The binder covers a mixed surface on the DUF2064 domain-containing protein from an Actinomycetes bacterium: an exposed β-strand, with an aspartate-rich helix to one side and a helix bearing small and nonpolar residues to the other. All structures and binding outcomes here are computational predictions, not experimental measurements.

Target sequence: MSPGKKKQAIKAVVLVDAPAGSSLPALEGALPLDRREALSGALLRRTGEWAKSLTGMEPSVVEIGGLAAATAGAETVVIVRPALVRLSLDHAHDVRDDLAHGCGLVVGPTLTGGWYLLALSPVNQDLIQAAGDGTSGTAGSLLAAAQNVSGLEVGLLGAERDLVRPADVKAAQADPLVDLEISRLIT

Starting design, a 69-residue minibinder: NSDRPPRYRISLELVETPDPDLVIVKLKDLDSPDGEIHTFTVIRENFLPFLDEAVRKIANGELDEVEDY

This is the structural model for those sequences.
């Protein structure tokens, strides 16, 4: 029996807000600066660890302006924003599952119409450009661009709340599944 | 917070109509046992707003609730 699903050589990229090192300024109304700094660092570290667990390699960490270069030359890429309190092994399984089913595009949408995760196999720079920085309103633009790729099958992962507004912090405070490290930073 | 949000595998097709201002959007649910296709009539200039709304409804497990636009 041939394993019909080889481990794909996936390159992971963590897409951070510009400028790099921003401390979640949109959350100023919900968290003081020291908490936003700690939270931003924790999200980045955890997202990087997740990406490393997915691929076995350290991810590239880039701002939007470096995304095209960071993905160039890769056959399969996963781009993930350090935005979720609940990024988990289930998300990694779902990405691999959709890719194995032949989805050339996998999108993890946010509740505000952006995305937290984008996977491409093969890499397609037009789709990456259409995806923007993953904030509100870009998942639709991405799907519009995707229909121009003949026969493209799309995996839509479960929608997640990203931490982009004070109300998102309040929602995360009520979520018992939030990791203890993150929970302590937002309470 | 207890259950994982729904996920889908889909494909999109645009079908031209005799009216150049209207397109038909077909969303195929690739995991549906019957290969269910959701068909929408969309004003061409509203294609992006339509997709944004479709994604929002899909995110809530409401693929069947997506409407013409």
């Amino acid at each position: 029996m041939s394993p019909g699903k080889k481990k794909q050589a996936i390159k992971a990229v963590v897409l951070v807000d510009a400028p790099a090192g921003s401390s979640l300024p949109a959350l100023e109304g919900a968290l003081p600066l020291d908490r936003r700094e700690a939270l931003s660092g924790a999200l980045l570290r955890r997202t990087g660890e997740w990406a490393k667990s997915l691929t076995g390699m350290e991810p590239s960490v880039v701002e939007i302006g470096g995304l095209a270069a960071a993905t160039a030359g890769a056959e399969t890429v996963v781009i993930v924003r350090p935005a979720l309190v609940r990024l988990s092994l289930d998300h990694a399984h779902d990405v691999r599952d959709d890719l194995a089913h032949g989805c050339g595009l996998v999108v993890g949408p946010t509740l505000t119409g952006g995305w937290y995760l984008l996977a491409l196999s093969p890499v397609n720079q037009d789709l990456i450009q259409a995806a923007g920085d993953g904030t509100s309103g870009t998942a639709g633009s991405l799907l519009a661009a995707a229909q121009n790729v003949s026969g493209l099958e799309v995996g839509l992962l479960g929608a997640e709340r990203d931490l982009v507004r004070p109300a998102d912090v309040k929602a995360a405070q009520a979520d018992p599944l939030v990791d203890l490290e993150i929970s302590r930073l937002i309470t | 917070n207890s259950d994982r949000p729904p996920r889908y595998r889909i494909s999109l097709e645009l079908v031209e109509t005799p009216d150049p201002d209207l397109v038909i959007v077909k969303l195929k649910d690739l995991d549906s046992p019957d290969g269910e296709i959701h068909t929408f009539t969309v004003i061409r200039e509203n294609f992006l707003p339509f997709l944004d709304e479709a994604v929002r409804k899909i995110a809530n497990g409401e693929l069947d609730e997506v409407e013409d636009y």

At the start, the binder's first strand pairs with the target's, Tyr8 and Ile10 making backbone hydrogen bonds to target Leu156 and Val154. Binder Arg4, Arg7 and Arg9 face target Asp90, Asp94, Asp97 and Asp98, while the binder's helix rests against the target helix running from Gly140 to Asn148. All substitutions are in the binder, and each trial is compared with the parent sequence, the best design up to that point.

## Trial 1

With p.Arg9Glu + p.Asp52Tyr, the modelled interface deteriorates sharply, and the binder cannot be placed reliably. In the parent, Arg9 forms salt bridges with target Asp97 and Asp98, and Asp52 hydrogen-bonds to the target's Gly140 backbone. Glutamate would probably be repelled by those aspartates, though the bulky tyrosine may also contribute.

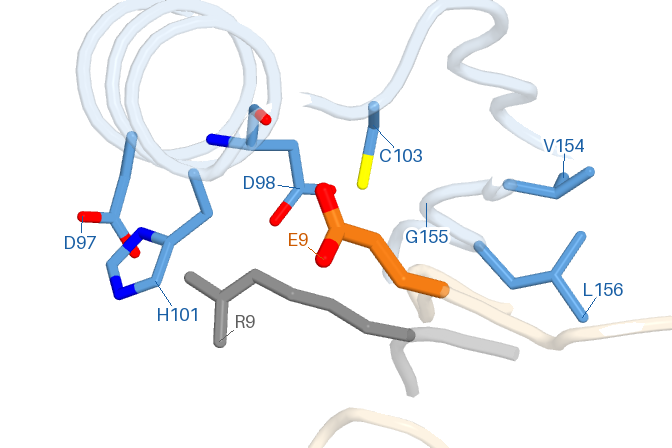
The p.Arg9Glu variant laid onto the parent's pose near target Asp97, Asp98 and His101, with the old side chain gray, the new one orange and target residues blue. Each close-up shows one of several predicted models, with close polar atoms joined by dashes; a bond that most other predictions lack is treated as absent in the text.

## Trial 2

The pair p.Ser11Pro + p.Phe47Val is predicted to be severely damaging, leaving no dependable binding pose. Ser11 only grazes target Leu152, but it lies in the pairing strand, which proline could distort. Valine may also be too short to replace Phe47 against target Ala144.

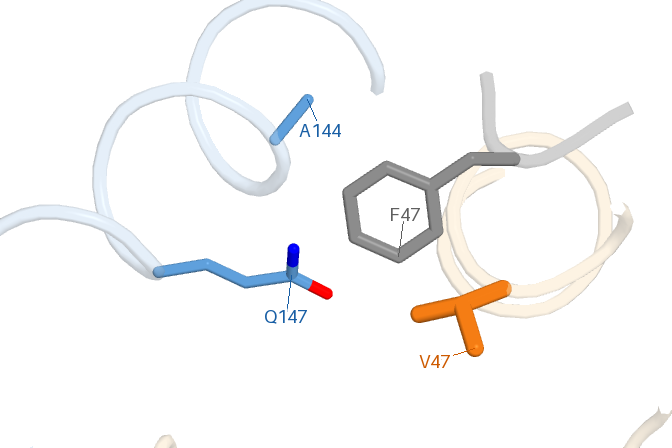
The p.Phe47Val substitution with target Ala144 and Gln147.

## Trial 3

Together, p.Phe47Leu + p.Pro49Ala + p.Leu51Met are predicted to be tolerated, with no gain to displace the parent. Leu47 gives up target Ala144 and just brushes Gln147. Met51 keeps target Gly140 and Ala144, exchanging Leu143 for Gln147, while position 49 stays clear of the target. Binder Asp52 loses its hydrogen bond. This helix face seems to allow some reshuffling of nonpolar side chains.

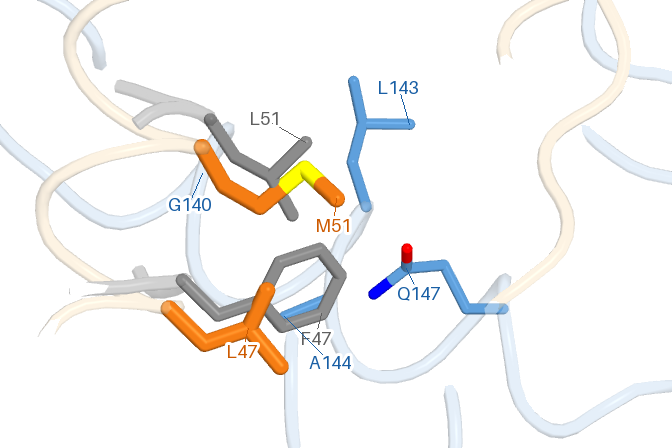
The p.Leu51Met and p.Phe47Leu substitutions with target Gly140, Leu143, Ala144 and Gln147.

## Trial 4

With p.Leu14His + p.Leu51Asn, the modelled interface deteriorates greatly. Leu51 lies against target Gly140, Leu143 and Ala144, whereas polar Asn51 makes no lasting contact. His14 only skims target Gln147 and Asn148. Binder Phe50 reaches target Leu143, but the Arg9 salt bridge to target Asp98 and the Asp52 hydrogen bond disappear. Losing nonpolar cover at position 51 is a plausible cause.

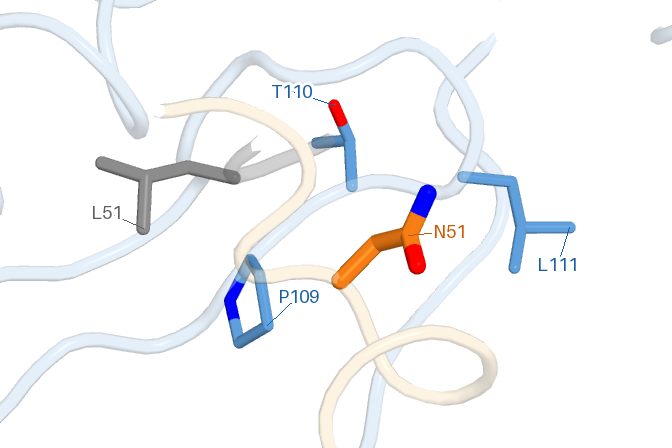
The p.Leu51Asn substitution, with the old binder laid onto the new pose, and target Pro109, Thr110 and Leu111.

## Trial 5

The combination p.Leu12Tyr + p.Asp52Asn + p.Val66Leu is predicted to be damaging. Tyr12 keeps leucine's contacts with target Leu143 and Gln147 and adds a hydrogen bond to the Leu143 backbone. Asn52 preserves the bond to target Gly140, and position 66 remains off the interface. Binder Leu51 slips away from Gly140, but these contacts do not clearly explain the decline.

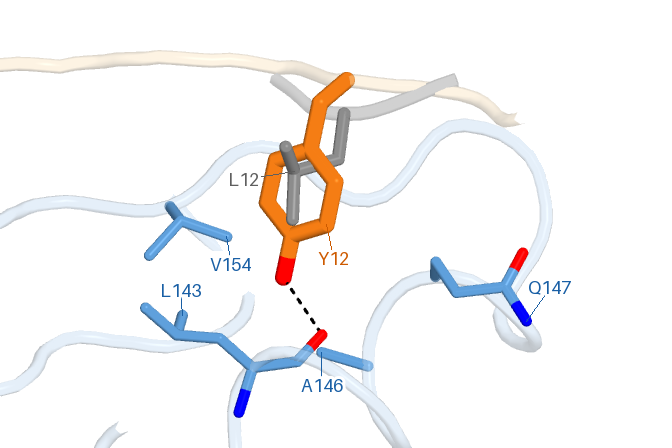
The p.Leu12Tyr substitution with target Leu143, Ala146, Gln147 and Val154.

## Trial 6

With p.Asn1Ser + p.Tyr8Asp, the modelled interface deteriorates drastically and the binder's position becomes uncertain. Asn1 has no regular target partner, whereas Tyr8 pairs with target Leu156. That bond uses the backbone, but aspartate favors strands poorly and may unsettle the pairing.

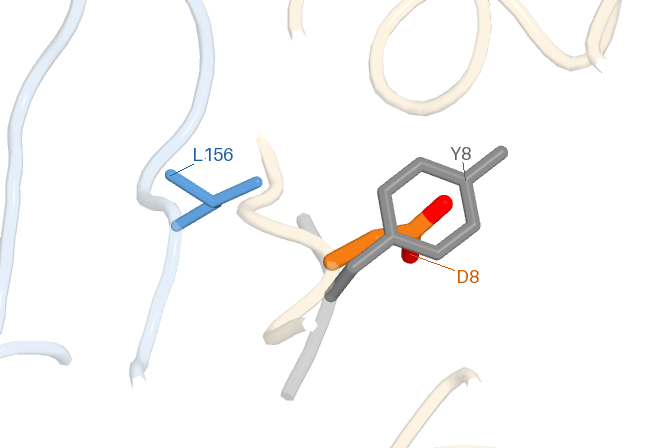
The p.Tyr8Asp variant laid onto the parent's pose beside target Leu156.

## Trial 7

Introducing p.Arg7Lys + p.Arg9Glu is predicted to be highly damaging, with no trustworthy pose. The parent's Arg7 forms salt bridges with target Asp94, Asp97 and Asp98 and touches Leu157. Lysine keeps the charge but offers fewer hydrogen-bonding options. Glu9, shared with trial 1, is the likelier problem because it faces aspartates, although neither trial tests it alone.

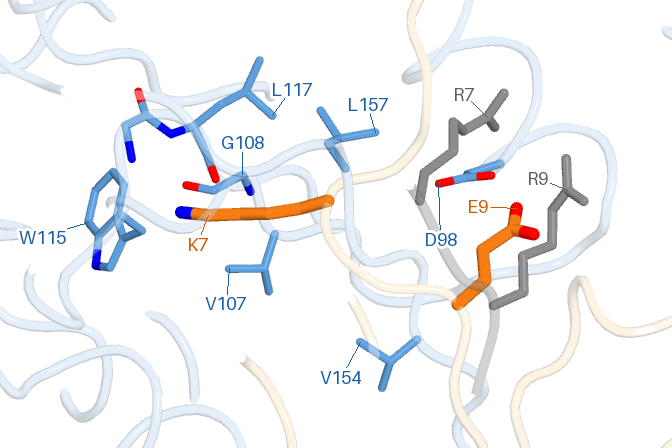
The p.Arg7Lys + p.Arg9Glu variant laid onto the parent's pose, with target residues including Asp98, Val154 and Leu157.

## Trial 8

For p.Tyr8Leu + p.Ser11Thr + p.Leu12Pro, the modelled interface deteriorates markedly. Leu8 retains the backbone bond to target Leu156, and Thr11 lightly touches Leu152 and Glu153. Pro12 meets target Val154 instead of Leu143 and Gln147. The binder shifts: Leu14 gains contacts with target Ala144 and Gln147, Phe47 moves from Ala144 to Gly140, and Leu51 loses both Gly140 and Ala144. Proline, lacking a backbone NH, may disrupt the strand.

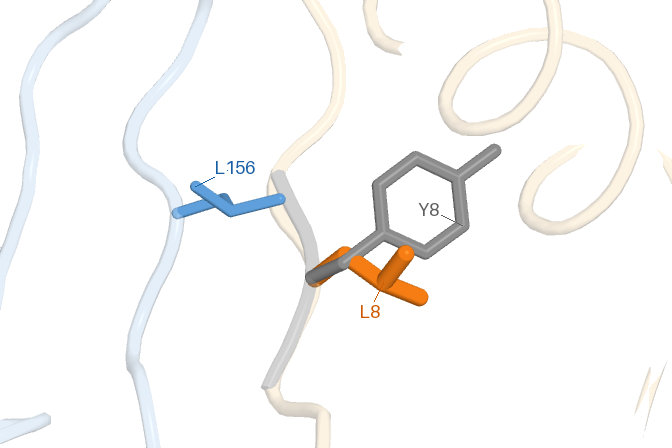
The p.Tyr8Leu substitution beside target Leu156.

## Trial 9

The substitutions p.Leu30Ala + p.Leu48Val are predicted to be damaging. Ala30 still meets target Glu153, and Val48 rests on Ser141, where leucine had lightly touched Gly140, Ser141 and Ala144. Both side chains shrink and may bury less surface, but the contacts offer no firm explanation.

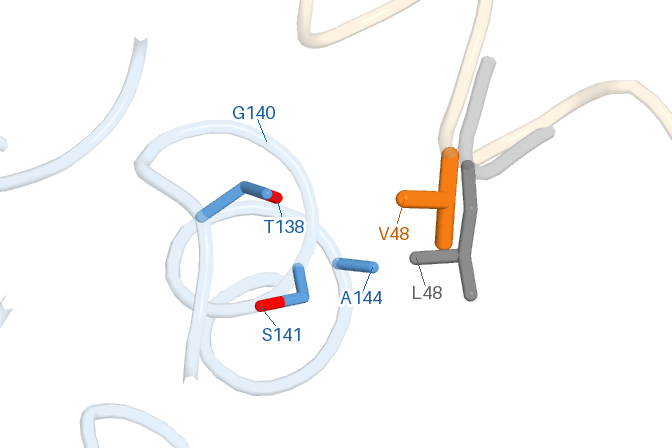
The p.Leu48Val substitution with target Thr138, Gly140, Ser141 and Ala144.

## Trial 10

Under p.Tyr8Glu + p.Ser11Glu, the modelled interface deteriorates severely, and no convincing pose emerges. Both positions belong to the pairing strand, with Tyr8 at target Leu156 and Ser11 near Leu152. Added negative charge probably suits this region poorly, given target Glu153 and the neighboring aspartates.

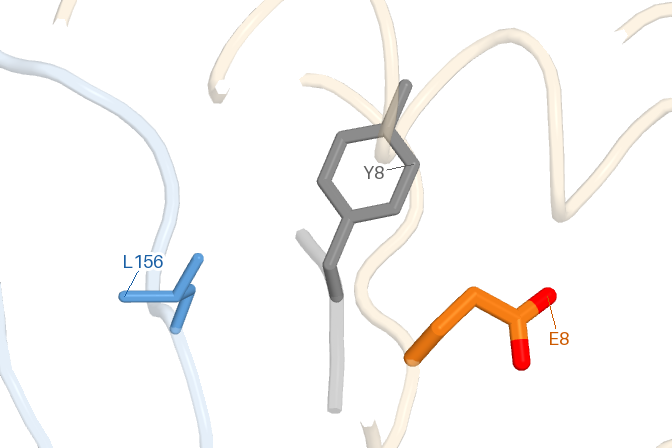
The p.Tyr8Glu substitution beside target Leu156.

## Trial 11

The combination p.Leu12Tyr + p.Pro20Val + p.Phe47Met is predicted to be advantageous and becomes the parent sequence. Tyr12 hydrogen-bonds to the backbone of target Leu143 and lies against Ala146 and Gln147. Met47 contacts target Gln147 in place of Ala144, while position 20 stays away from the target.

Elsewhere, binder Ile10 gains target Leu143, Leu48 settles against Ser141, and Asp52 switches its hydrogen bond from Gly140 to Thr138. Binder Leu14 and Leu30 lose target Gln147 and Glu153, respectively. Tyr12 made the same hydrogen bond in trial 5, so that bond does not ensure a gain. Flexible Met47 may help accommodate the ring.

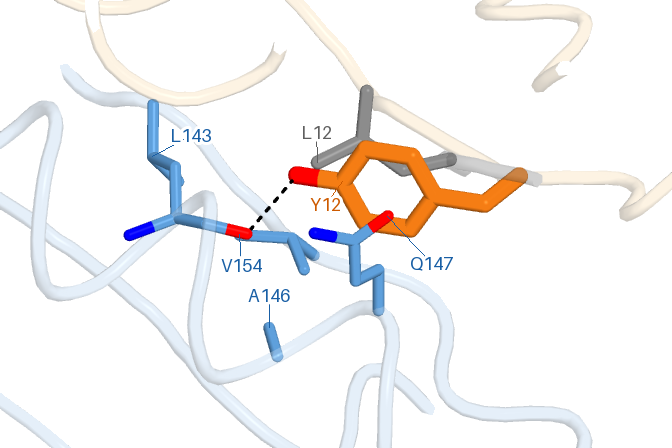
The p.Leu12Tyr substitution with target Leu143, Ala146, Gln147 and Val154.

## Trial 12

With p.Arg9His + p.Arg44Thr, the modelled interface holds level, so the parent stays. His9 replaces the salt bridges with a hydrogen bond to target Asp98 and contacts His101, Cys103 and Glu153. Thr44 loses arginine's faint contact with target Gln147 and Asn148. Binder Val55 and Arg56 gain target Leu143 and Thr112, respectively, while Leu51 loses Gly140 and Asp52 loses Thr138. Position 9 apparently can manage without its salt bridges.

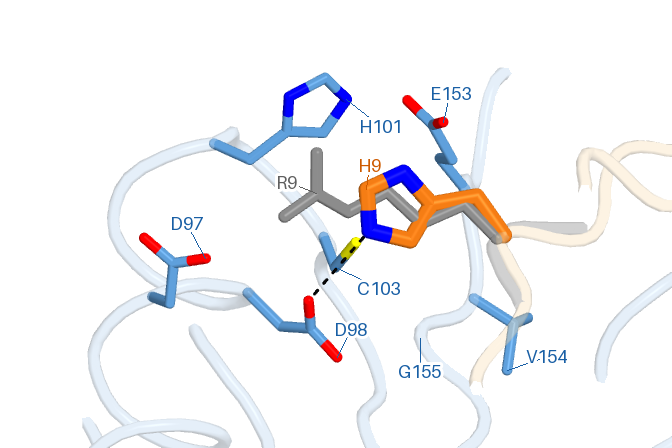
The p.Arg9His substitution with target Asp97, Asp98, His101, Cys103 and Glu153.

## Trial 13

With p.Leu14His + p.Leu51Met, the modelled interface improves, and both are carried into the new parent sequence. Leu14 had no persistent contact, whereas His14 hydrogen-bonds to the backbone of target Gln147. Met51 keeps target Gly140 and Leu143 but releases Ala144, which binder Met47 picks up. Leu48 gains target Gly140, and Asp52 loses its bond to Thr138.

Both substitutions appeared earlier without an overall gain, so context probably matters. Unlike in trial 4, His14 is accompanied here by Tyr12, Met47 and a nonpolar residue at position 51.

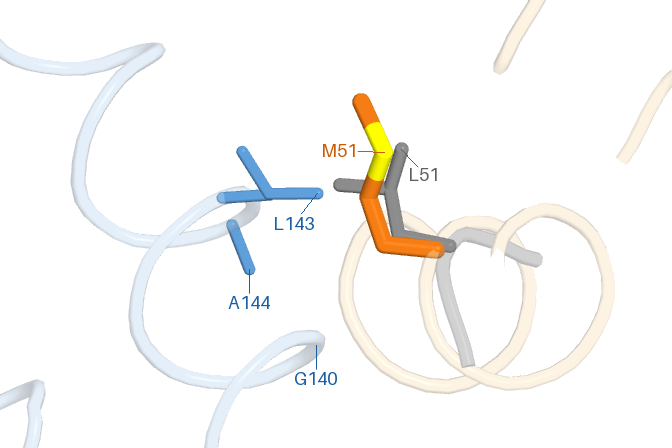
The p.Leu51Met substitution with target Gly140, Leu143 and Ala144.

## Trial 14

The set p.Ser11Thr + p.Lys26Arg + p.Glu62Lys is predicted to be tolerated, without benefit, and is not retained. Thr11 rests against target Glu153, where serine only grazed Leu152, and binder Ala59 gains target Leu111. Positions 26 and 62 remain off the interface. Threonine suits strands, which makes it an unlikely cause of the decline in trial 8.

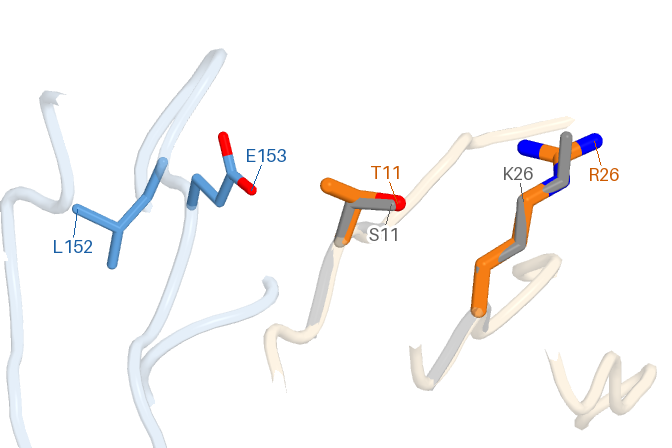
The p.Ser11Thr and p.Lys26Arg substitutions with target Leu152 and Glu153.

## Trial 15

Under p.Pro6Leu + p.Arg9Lys + p.Leu48Arg, the modelled interface is about as good as before, and the parent stands. Lys9 forms a salt bridge with target Glu153 instead of Asp97 and Asp98, perhaps compensating for their loss. Arg48 keeps target Gly140 and Ser141, loses Ala144 and hydrogen-bonds to the Gly137 backbone. Leu6, like proline, only skims the target near Leu157, and binder Arg4 sits less closely against target Asp90.

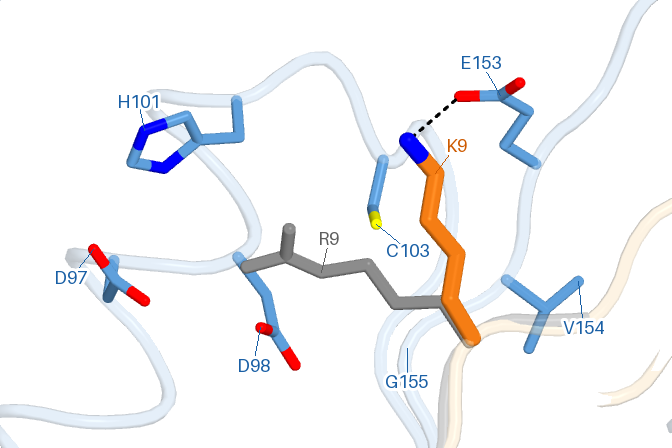
The p.Arg9Lys substitution with target Asp97, Asp98, Cys103 and Glu153.

## Trial 16

The pair p.Arg4Gln + p.Leu30Met is predicted to be tolerated, leaving the parent in place. Gln4 abandons the salt bridges to target Asp90 and Asp94, and Met30 loses a marginal contact with Asp98. Salt bridges from a terminal loop may be too exposed to water to contribute much.

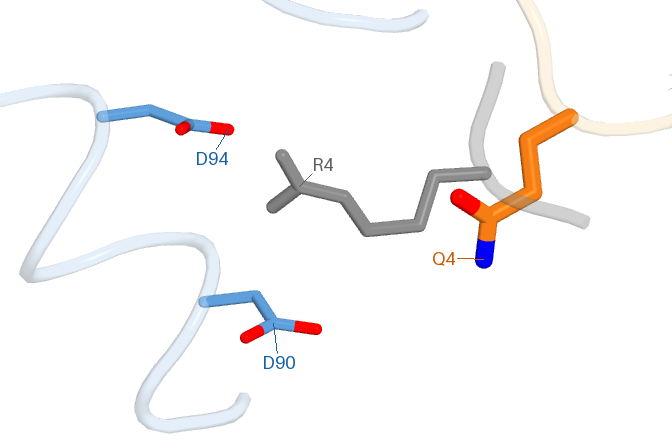
The p.Arg4Gln substitution with target Asp90 and Asp94.

## Trial 17

With p.Ser11Thr + p.Lys57Leu, the modelled interface is essentially unchanged, and neither substitution is kept. Thr11 again meets target Glu153, while neither residue at position 57 engages the target. As in trial 14, the added contact brings no evident advantage.

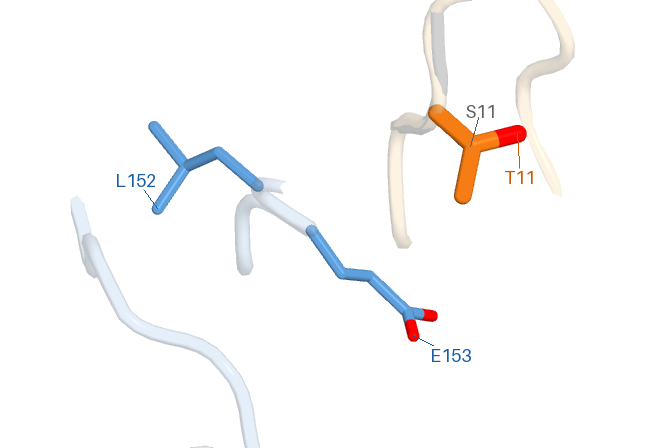
The p.Ser11Thr substitution with target Leu152 and Glu153.

## The final design and the target's preferences

The best design comes from trial 13 and carries p.Leu12Tyr + p.Leu14His + p.Pro20Val + p.Phe47Met + p.Leu51Met. Its interface is predicted with confidence and improves on the starting model.

Final sequence: NSDRPPRYRISYEHVETPDVDLVIVKLKDLDSPDGEIHTFTVIRENMLPFMDEAVRKIANGELDEVEDY

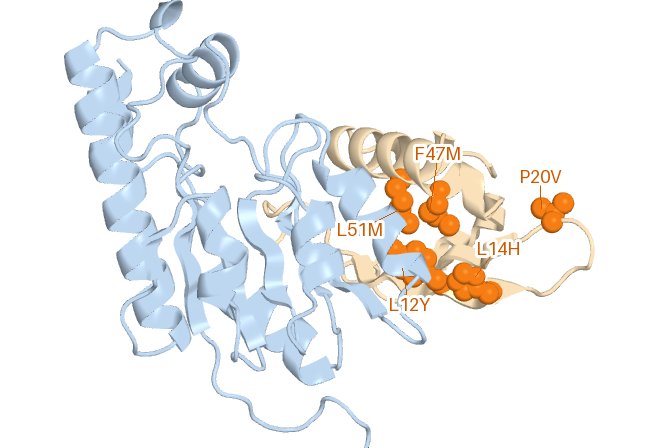
The whole final complex, with the target pale blue, the binder pale orange and side chains that differ from the start as orange spheres.

The predictions favor an intact binder strand, with Tyr8 and Ile10 paired to target Leu156 and Val154. Beside the target's aspartates, they favor keeping binder Arg7 and a basic or hydrogen-bonding residue at position 9, where arginine, lysine and histidine all serve. Binder Arg4 appears dispensable in the models.

Against the target helix at Gly140 to Gln147, the predictions favor flexible nonpolar side chains at binder positions 47 and 51 and a long one at 48. Binder Tyr12 and His14 add hydrogen bonds to the backbone of target Leu143 and Gln147, though their predicted benefit is seen only in combination with other substitutions.

The predictions argue against acidic residues at binder positions 8, 9 and 11, proline within the pairing strand, and a short polar side chain at 51, although each was tried only alongside other changes.